Sequence variants of a nanobody directed at ribosomal protein bS6c

The target is small ribosomal subunit protein bS6c from Pyropia yezoensis.

Target sequence: MLTAENIQLNCYETVYILKSDLNEDKTLSIINDYKSMLTNGGAKNIVLQHRGRRHLSYTINDYHDGIYVQVNYEGNGQLVKSFEKSLRFDDNIIRYLTNKQKRNIKKDS

Starting nanobody (VHH), numbered sequentially and not by an antibody scheme: QLQLVESGGGLVQAGGSMRLSCAASRNVIIPYWGWHRQAPGKQRELVAKILGTNIRYADSVKGRFTISRDNTKNTVYLQMNSLKVEDTAVYYCAALALDTGEDYWGQGTQVTVSS

Predicted starting complex, target first:
């Protein structure tokens, strides 16, 4: 049986947290790089929300707060894998988590 | 499948310069390139990486080494200046292929810095 990751796009939400001591230009550069990666990987319906600086529930690598970015997108499994590996390799990222979202099949409009 | 081929290594005198190259075997978007090195009896360590437009260096090479890439040639470079004997190692390139979500490694190239 073919997997959903190989045949169809699934809805995902990734939240990643940037180091709080990055300057604004660097922060925007990183956010734009990841948005471009998703676009280049075939993601659709990308909705990015800069959730702002927030306190961490516990200290990570001596950081007490971080810059939260939420990205909702539709992509395949290879794209999610690439995205998460890139986040893991990025020293500017404190933490990340991706959740597979329920597909919005019911359209009100 | 993606193969990475390093080149440019060899013997160089301390204080000298050397440029390493690493070419990917097919045309694919590579969001991440890294250079690592492993000296005899030591663990492999990160030397430099480029992710999108963001670049990071190990503290031991800052100001002496420069990572760059040429997307038209699917190639990453490491310009190594002011080389020291302690830079002697096998240098490996690493790449993340956007289409597969897999990371790939080259076979390595020896860099030997003589006093």

All structures and binding effects described here are computed predictions, not measurements.

Variant 1. K49V replaces Lys49 in the binder's CDR2, which forms a salt bridge with target Asp91 and a hydrogen bond to the backbone of target Phe89. With K49V installed, the nanobody is predicted to be a far inferior binder, and the starting design remains the parent sequence. The variant cannot be placed reliably on the target. Valine is short and uncharged, so it presumably replaces none of the interactions of the lysine's amino group.

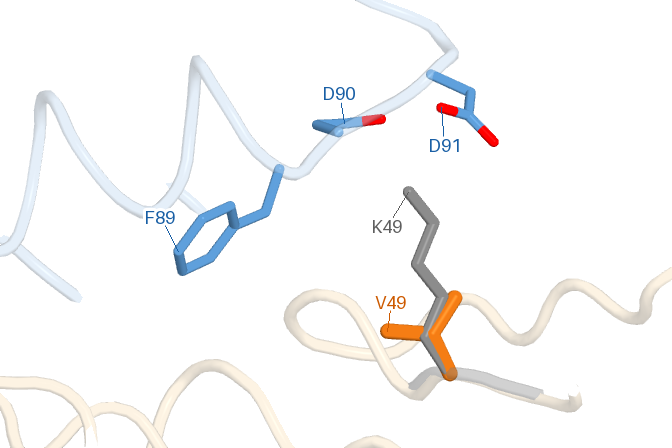
K49V is laid onto the parent's pose near target Phe89, Asp90 and Asp91, with the old side chain gray, the new one orange and target residues blue. The close-ups each come from a single predicted structure, whose polar contacts are dashed; a bond that most other predictions lack is treated as absent in the text.

Variant 2. N54S shortens binder Asn54, a CDR2 residue hydrogen-bonded to target Asp33. This mutation is predicted to favor binding, and it joins the parent sequence. Ser54 bonds to target Lys26 instead. The smaller side chain may fit more comfortably, although an exchange of partners does not by itself explain the gain.

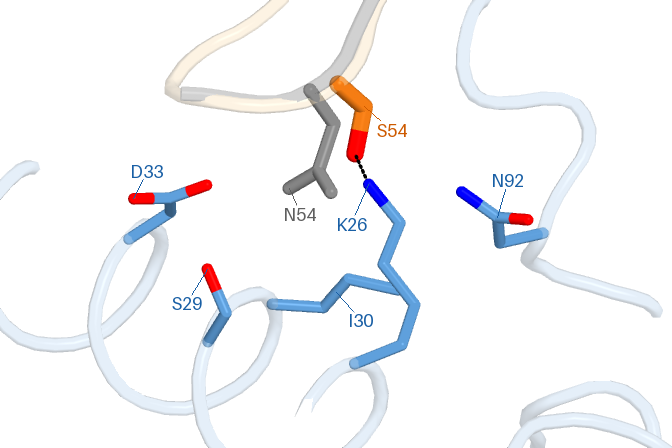
N54S is shown with target Lys26, Ser29, Ile30, Asp33 and Asn92.

Variant 3. G101F puts an aromatic ring on Gly101 in CDR3, whose backbone hydrogen-bonds to target Ser82 and Lys85. When the binder is modified in this way, its computed affinity falls sharply, and glycine is retained. No dependable model of the complex emerges. With the loop's backbone lying so near the target helix, there is probably no room for a ring.

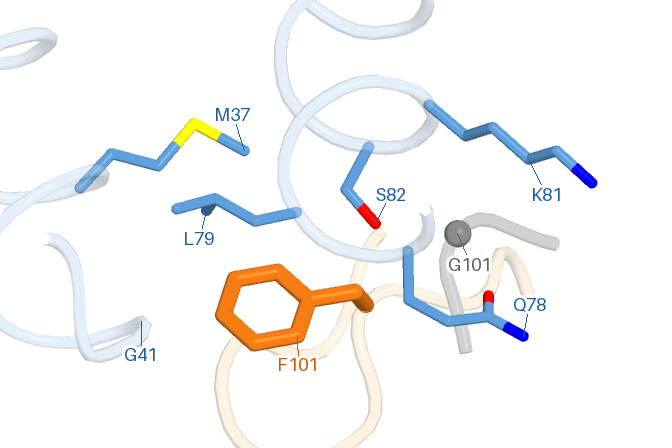
G101F is shown among target Met37, Gly41, Gln78, Leu79, Lys81 and Ser82.

Variant 4. D103T removes the charge of CDR3 residue Asp103, which pairs with target Lys85. The resulting binder is likely on par with the parent sequence, which stays unchanged. Thr103 only grazes target Lys85 and Phe89. The salt bridge seems dispensable, perhaps because binder Glu102 also engages the same lysine.

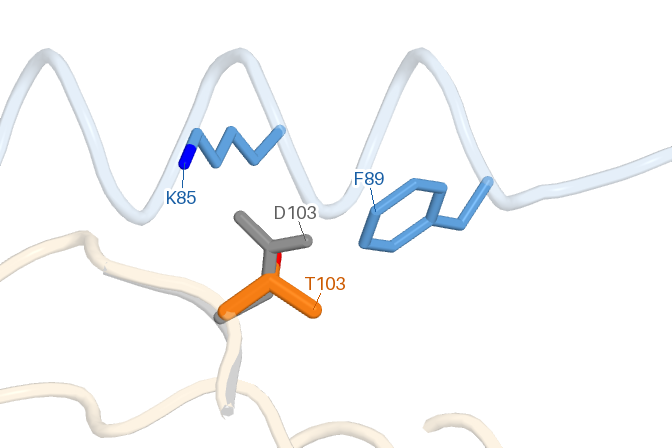
D103T appears beside target Lys85 and Phe89.

Variant 5. E102Q converts binder Glu102, which forms salt bridges with target Lys81 and Lys85, to its amide. The prediction flags this variant as probably a looser binder than the parent sequence, and it is set aside. Gln102 keeps only marginal contact with Lys85. Because glutamine is nearly the same size as glutamate, the comparison points to negative charge as the useful property opposite these lysines.

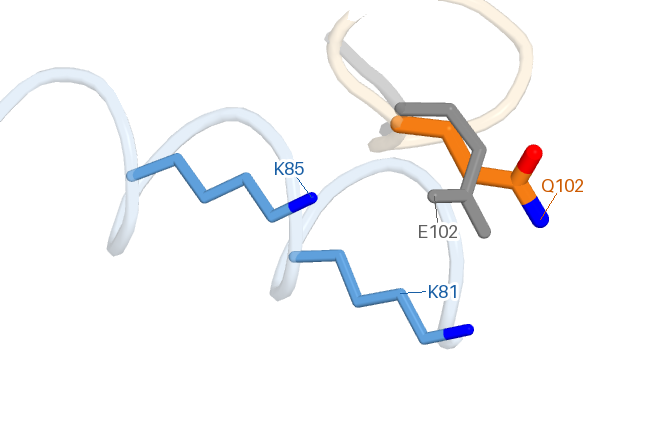
E102Q appears beside target Lys81 and Lys85.

Variant 6. S54R replaces the binder serine that hydrogen-bonds to target Lys26. With arginine installed, the nanobody is expected to prove a superior binder, and this variant becomes the parent sequence. Arg54 lies against target Ile30 and forms salt bridges with Asp33 and Asp90, while binder Thr53 loses its hydrogen bond to target Ser29. The long side chain seems well matched to this site, offering a nonpolar stem to the isoleucine and a positive tip to the acids.

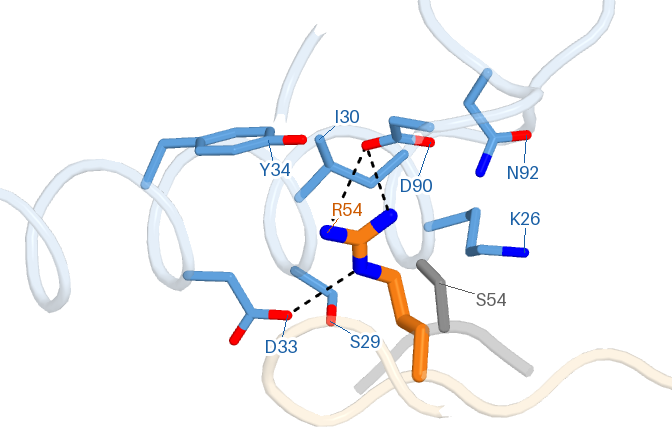
S54R is shown with nearby target residues, including Lys26, Ile30, Asp33 and Asp90.

Variant 7. R56T changes Arg56 in CDR2, which rests against target Asp91 and forms a salt bridge with it. The mutation has an essentially neutral influence on predicted binding and is not carried forward. Thr56 scarcely reaches Asp91, and a contact that the parent now makes between binder Asp103 and target Phe89 also lapses. Binder Lys49 pairs with Asp91 too, which may make the arginine redundant.

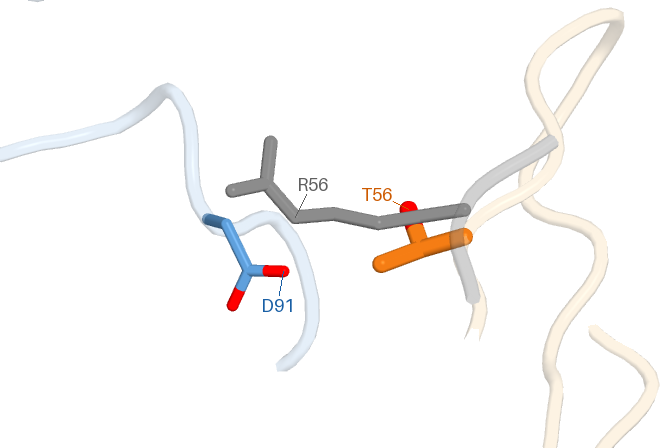
R56T is drawn with target Asp91.

Variant 8. A97E introduces an acid at CDR3 residue Ala97, whose backbone hydrogen-bonds to target Ser82. Through this change, the binder's modelled affinity falls steeply, so alanine stays. Glu97 preserves the backbone bond, and the contacts do not account for the loss. One possibility is that a larger, charged side chain is poorly accommodated within the nanobody's own loop structure.

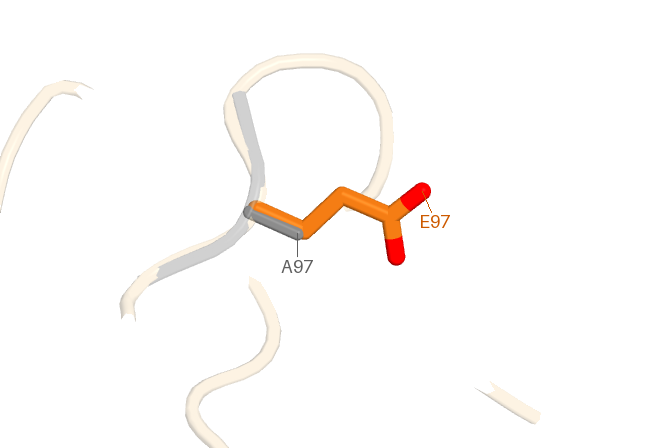
A97E is shown with no target residue close enough to be drawn.

Variant 9. R54Y exchanges binder Arg54, which contacts target Ile30 and pairs with Asp33 and Asp90, for an aromatic residue. The prediction is a much poorer binder than the parent sequence, which keeps its arginine. Tyr54 instead hydrogen-bonds to target Asp91 and lies against Asp91 and Asn92, while binder Asp103 loses its packing with target Phe89. These new contacts apparently cannot compensate for the salt bridges, suggesting that a large side chain is not enough here.

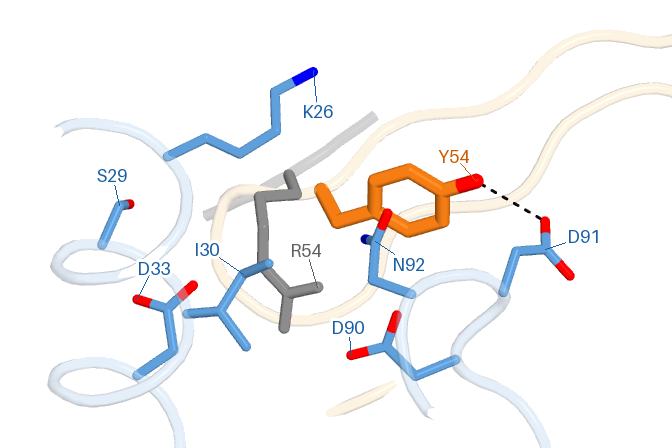
R54Y is shown amid target residues including Ile30, Asp33, Asp90, Asp91 and Asn92.

Variant 10. G101S adds a small polar side chain where the binder's backbone bonds to target Ser82 and Lys85. With G101S in place, the nanobody is predicted to be a greatly inferior binder, and the mutation is dropped. Its position on the target is uncertain. Since serine fares much as phenylalanine does, either the space is extremely tight or the loop needs backbone angles that only glycine readily adopts.

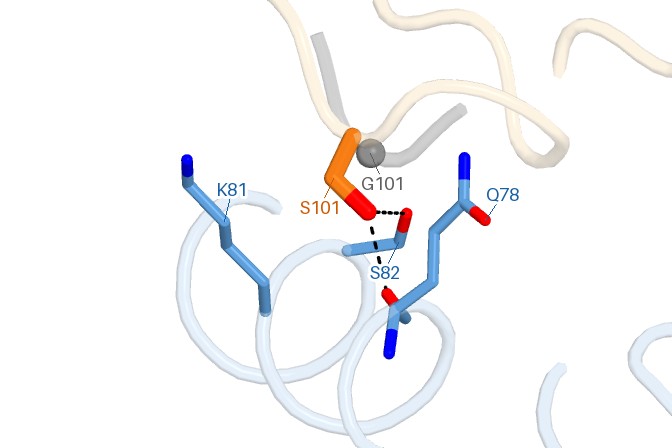
G101S appears with target Gln78, Lys81 and Ser82.

Variant 11. D103E lengthens binder Asp103, which in the current parent pairs with target Lys85 and rests against Phe89. The mutation is computed to have little influence on binding, and aspartate is kept. Glu103 maintains the Phe89 contact but lacks the salt bridge, despite retaining its charge. Together with D103T, this suggests that the ion pair contributes little.

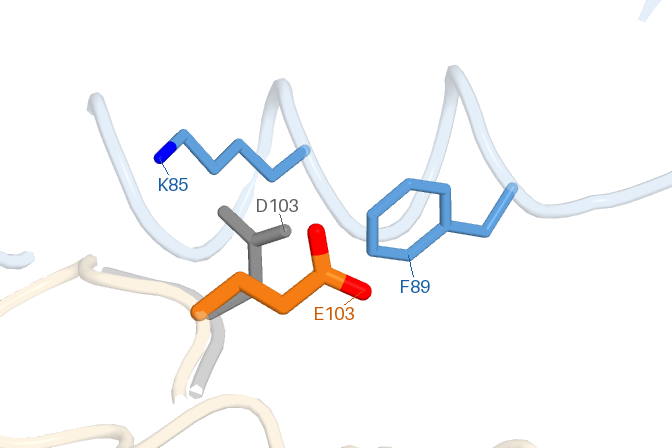
D103E is drawn with target Lys85 and Phe89.

Variant 12. E102L substitutes a hydrophobic residue for the binder glutamate that bridges target Lys81 and Lys85. So modified, the binder suffers a large fall in predicted affinity, and the parent sequence stands. Leu102 makes only glancing contact with the lysines. Like glutamine it lacks a charge, but it also sets a nonpolar group near charged ones, which may explain why it costs more.

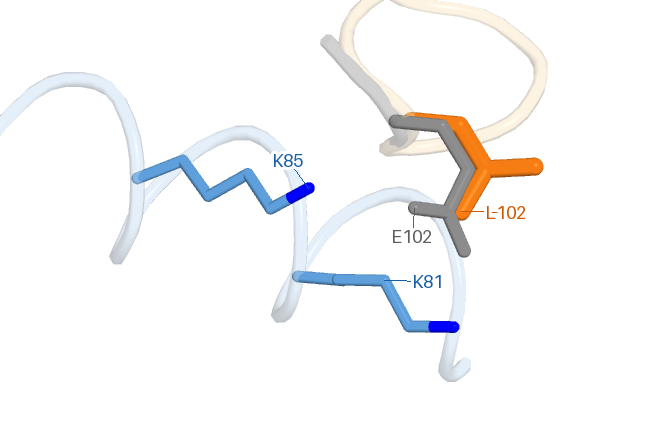
E102L is drawn with target Lys81 and Lys85.

Variant 13. Y32F removes the hydroxyl from Tyr32 in CDR1, which packs against target Phe89. This is likely a poorer binder than the parent sequence, and it is not adopted. Phe32 still meets Phe89, although binder Asp103 no longer packs there. The hydroxyl may help to organize neighboring binder residues, but the contacts offer no clear explanation.

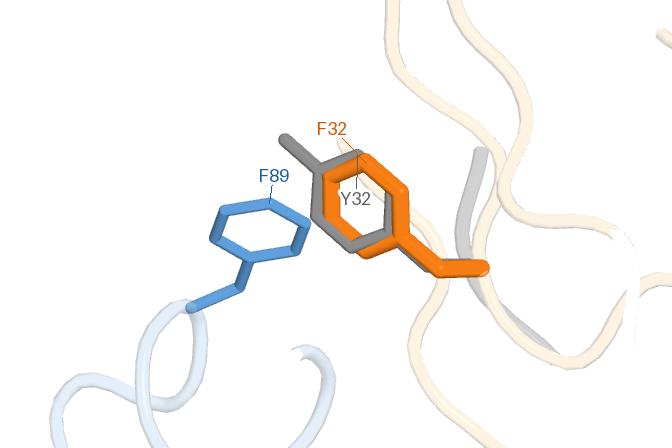
Y32F is shown next to target Phe89.

Variant 14. A97V adds a branched side chain at binder Ala97, whose main chain bonds to target Ser82. The variant is flagged as probably looser than the parent sequence in the prediction, and it is discarded. The bond to Ser82 survives, while binder Asp103 loses its packing against target Phe89. That contact also disappears harmlessly with R56T, so a likelier cause is that position 97 has little room, consistent with A97E.

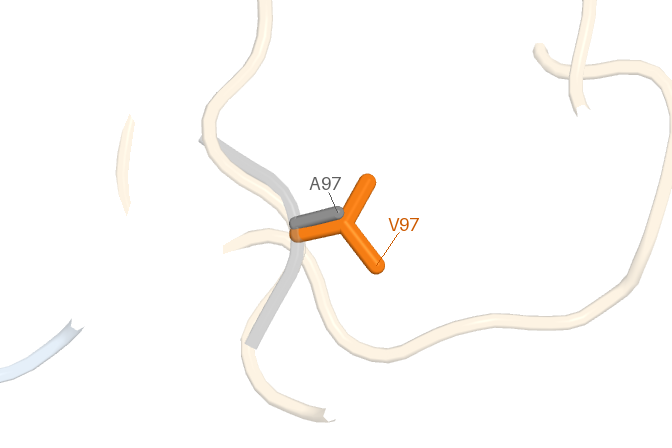
A97V is shown without target residues, as none lies near enough.

Variant 15. G101H places an imidazole ring at binder Gly101, the backbone partner of target Ser82 and Lys85. With histidine installed, the nanobody is expected to bind far less well, and the parent sequence is retained. No trustworthy bound arrangement is obtained. A nonpolar ring, a polar ring and a small hydroxyl-bearing group all behave alike, implying that the absence of a side chain is what matters.

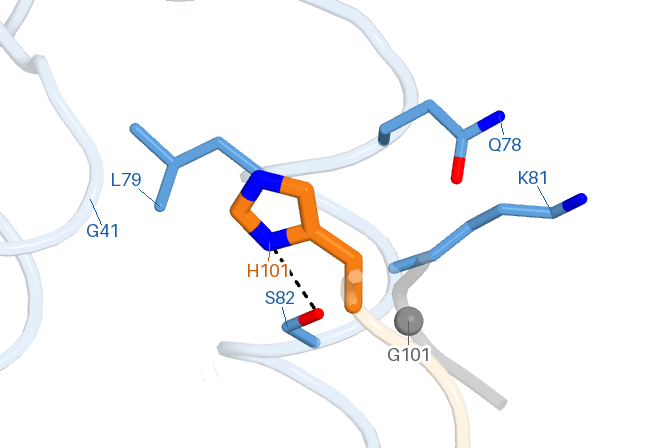
G101H is shown among target Gly41, Gln78, Leu79, Lys81 and Ser82.

Variant 16. Y32M trades the binder ring lying against target Phe89 for a flexible side chain. Carrying Y32M, the nanobody is predicted to be an inferior binder, so tyrosine remains. Met32 still contacts Phe89, but binder Lys49 loses its salt bridge to target Asp91, and binder Asp103 its packing with Phe89. Taken with Y32F, this suggests that tyrosine supports the surrounding interface in a way that hydrophobic contact alone does not.

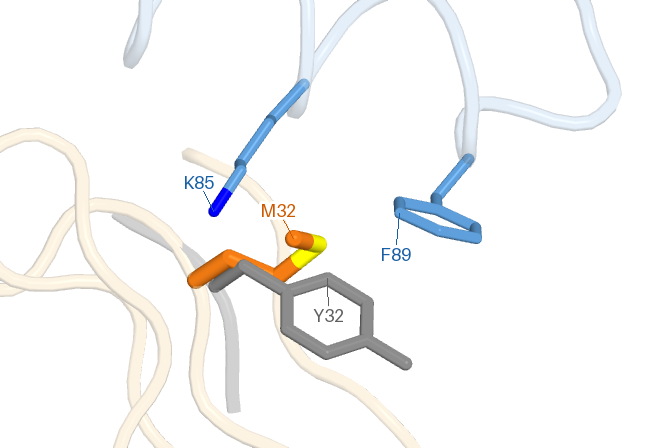
Y32M appears with target Lys85 and Phe89.

Variant 17. L98Y enlarges Leu98 in CDR3, which nestles against target Met37, Asn40 and Gly41 while its backbone bonds to Ser82. The mutation strongly disfavors predicted binding and is left out. The complex cannot be modelled with confidence. Leucine appears to fill a shallow hollow by Gly41, where the longer, rigid tyrosine would probably push the loop away.

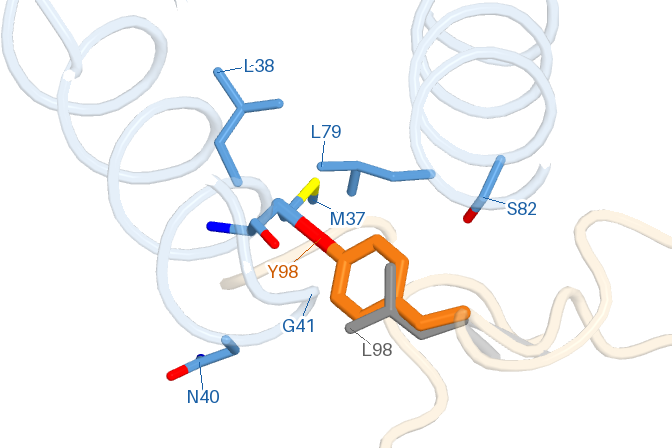
L98Y is shown with target Met37, Leu38, Asn40, Gly41, Leu79 and Ser82.

Variant 18. G52L adds a hydrophobic side chain at Gly52 in CDR2, which only brushes target Asp33. Through this mutation, the binder's computed affinity rises, and the variant becomes the parent sequence. Leu52 packs against target Asp33, Tyr34 and Met37. In exchange, binder Thr53 gives up its backbone hydrogen bond to Asp33, and binder Leu96 and Asp103 lose their packing with target Ser86 and Phe89, respectively. Covering the partly nonpolar helix surface seems to outweigh these losses.

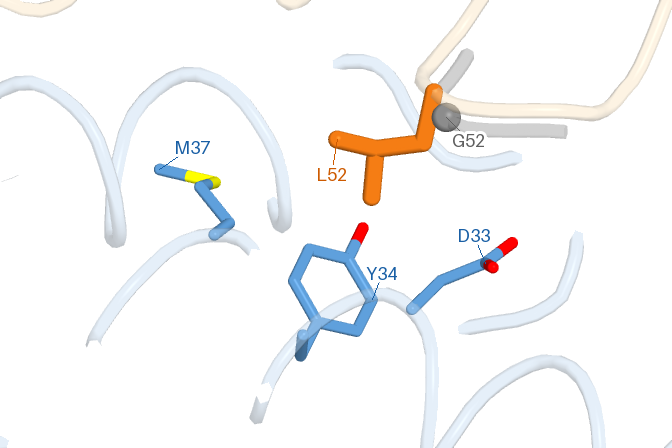
G52L is shown beside target Asp33, Tyr34 and Met37.

The best design overall is variant 18, which carries G52L+N54R relative to the start, with position 54 having passed through serine. It is predicted to bind far better than the starting nanobody, and its interface is modelled with confidence.

Final sequence: QLQLVESGGGLVQAGGSMRLSCAASRNVIIPYWGWHRQAPGKQRELVAKILLTRIRYADSVKGRFTISRDNTKNTVYLQMNSLKVEDTAVYYCAALALDTGEDYWGQGTQVTVSS

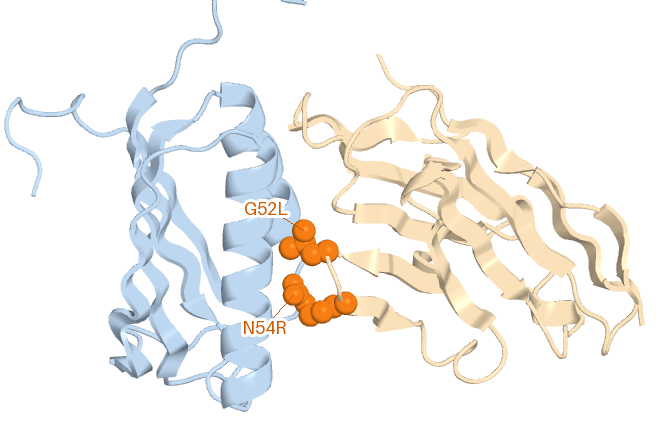
The whole final complex is shown with the target pale blue, the binder pale orange and the side chains of G52L+N54R as orange spheres.

Against this target, the predictions favor a binder that complements both an acidic and a basic region. In CDR2, they favor Arg54 opposite target Asp33 and Asp90, and Lys49 opposite target Asp91 and the Phe89 backbone. In CDR3, they favor the negative charge of Glu102 opposite target Lys81 and Lys85. Salt bridges are not equally valuable, however, since binder Arg56 and Asp103 can each be replaced with little predicted effect.

For packing, the predictions prefer leucine at binder position 52, against target Tyr34 and Met37, leucine at 98, against target Met37, Asn40 and Gly41, and tyrosine at 32, against target Phe89. Where the CDR3 backbone bonds to target Ser82, they prefer a small alanine at 97 and glycine at 101. Each glycine therefore needs to be judged in its setting: position 52 has target surface within reach of an added side chain, whereas position 101 already meets the target through its backbone.

The changes to avoid in the binder, according to these predictions, are removing the charge at 49 or 102, putting tyrosine at 54 or 98, replacing Tyr32 with a purely hydrophobic residue, enlarging Ala97, and adding a side chain at Gly101.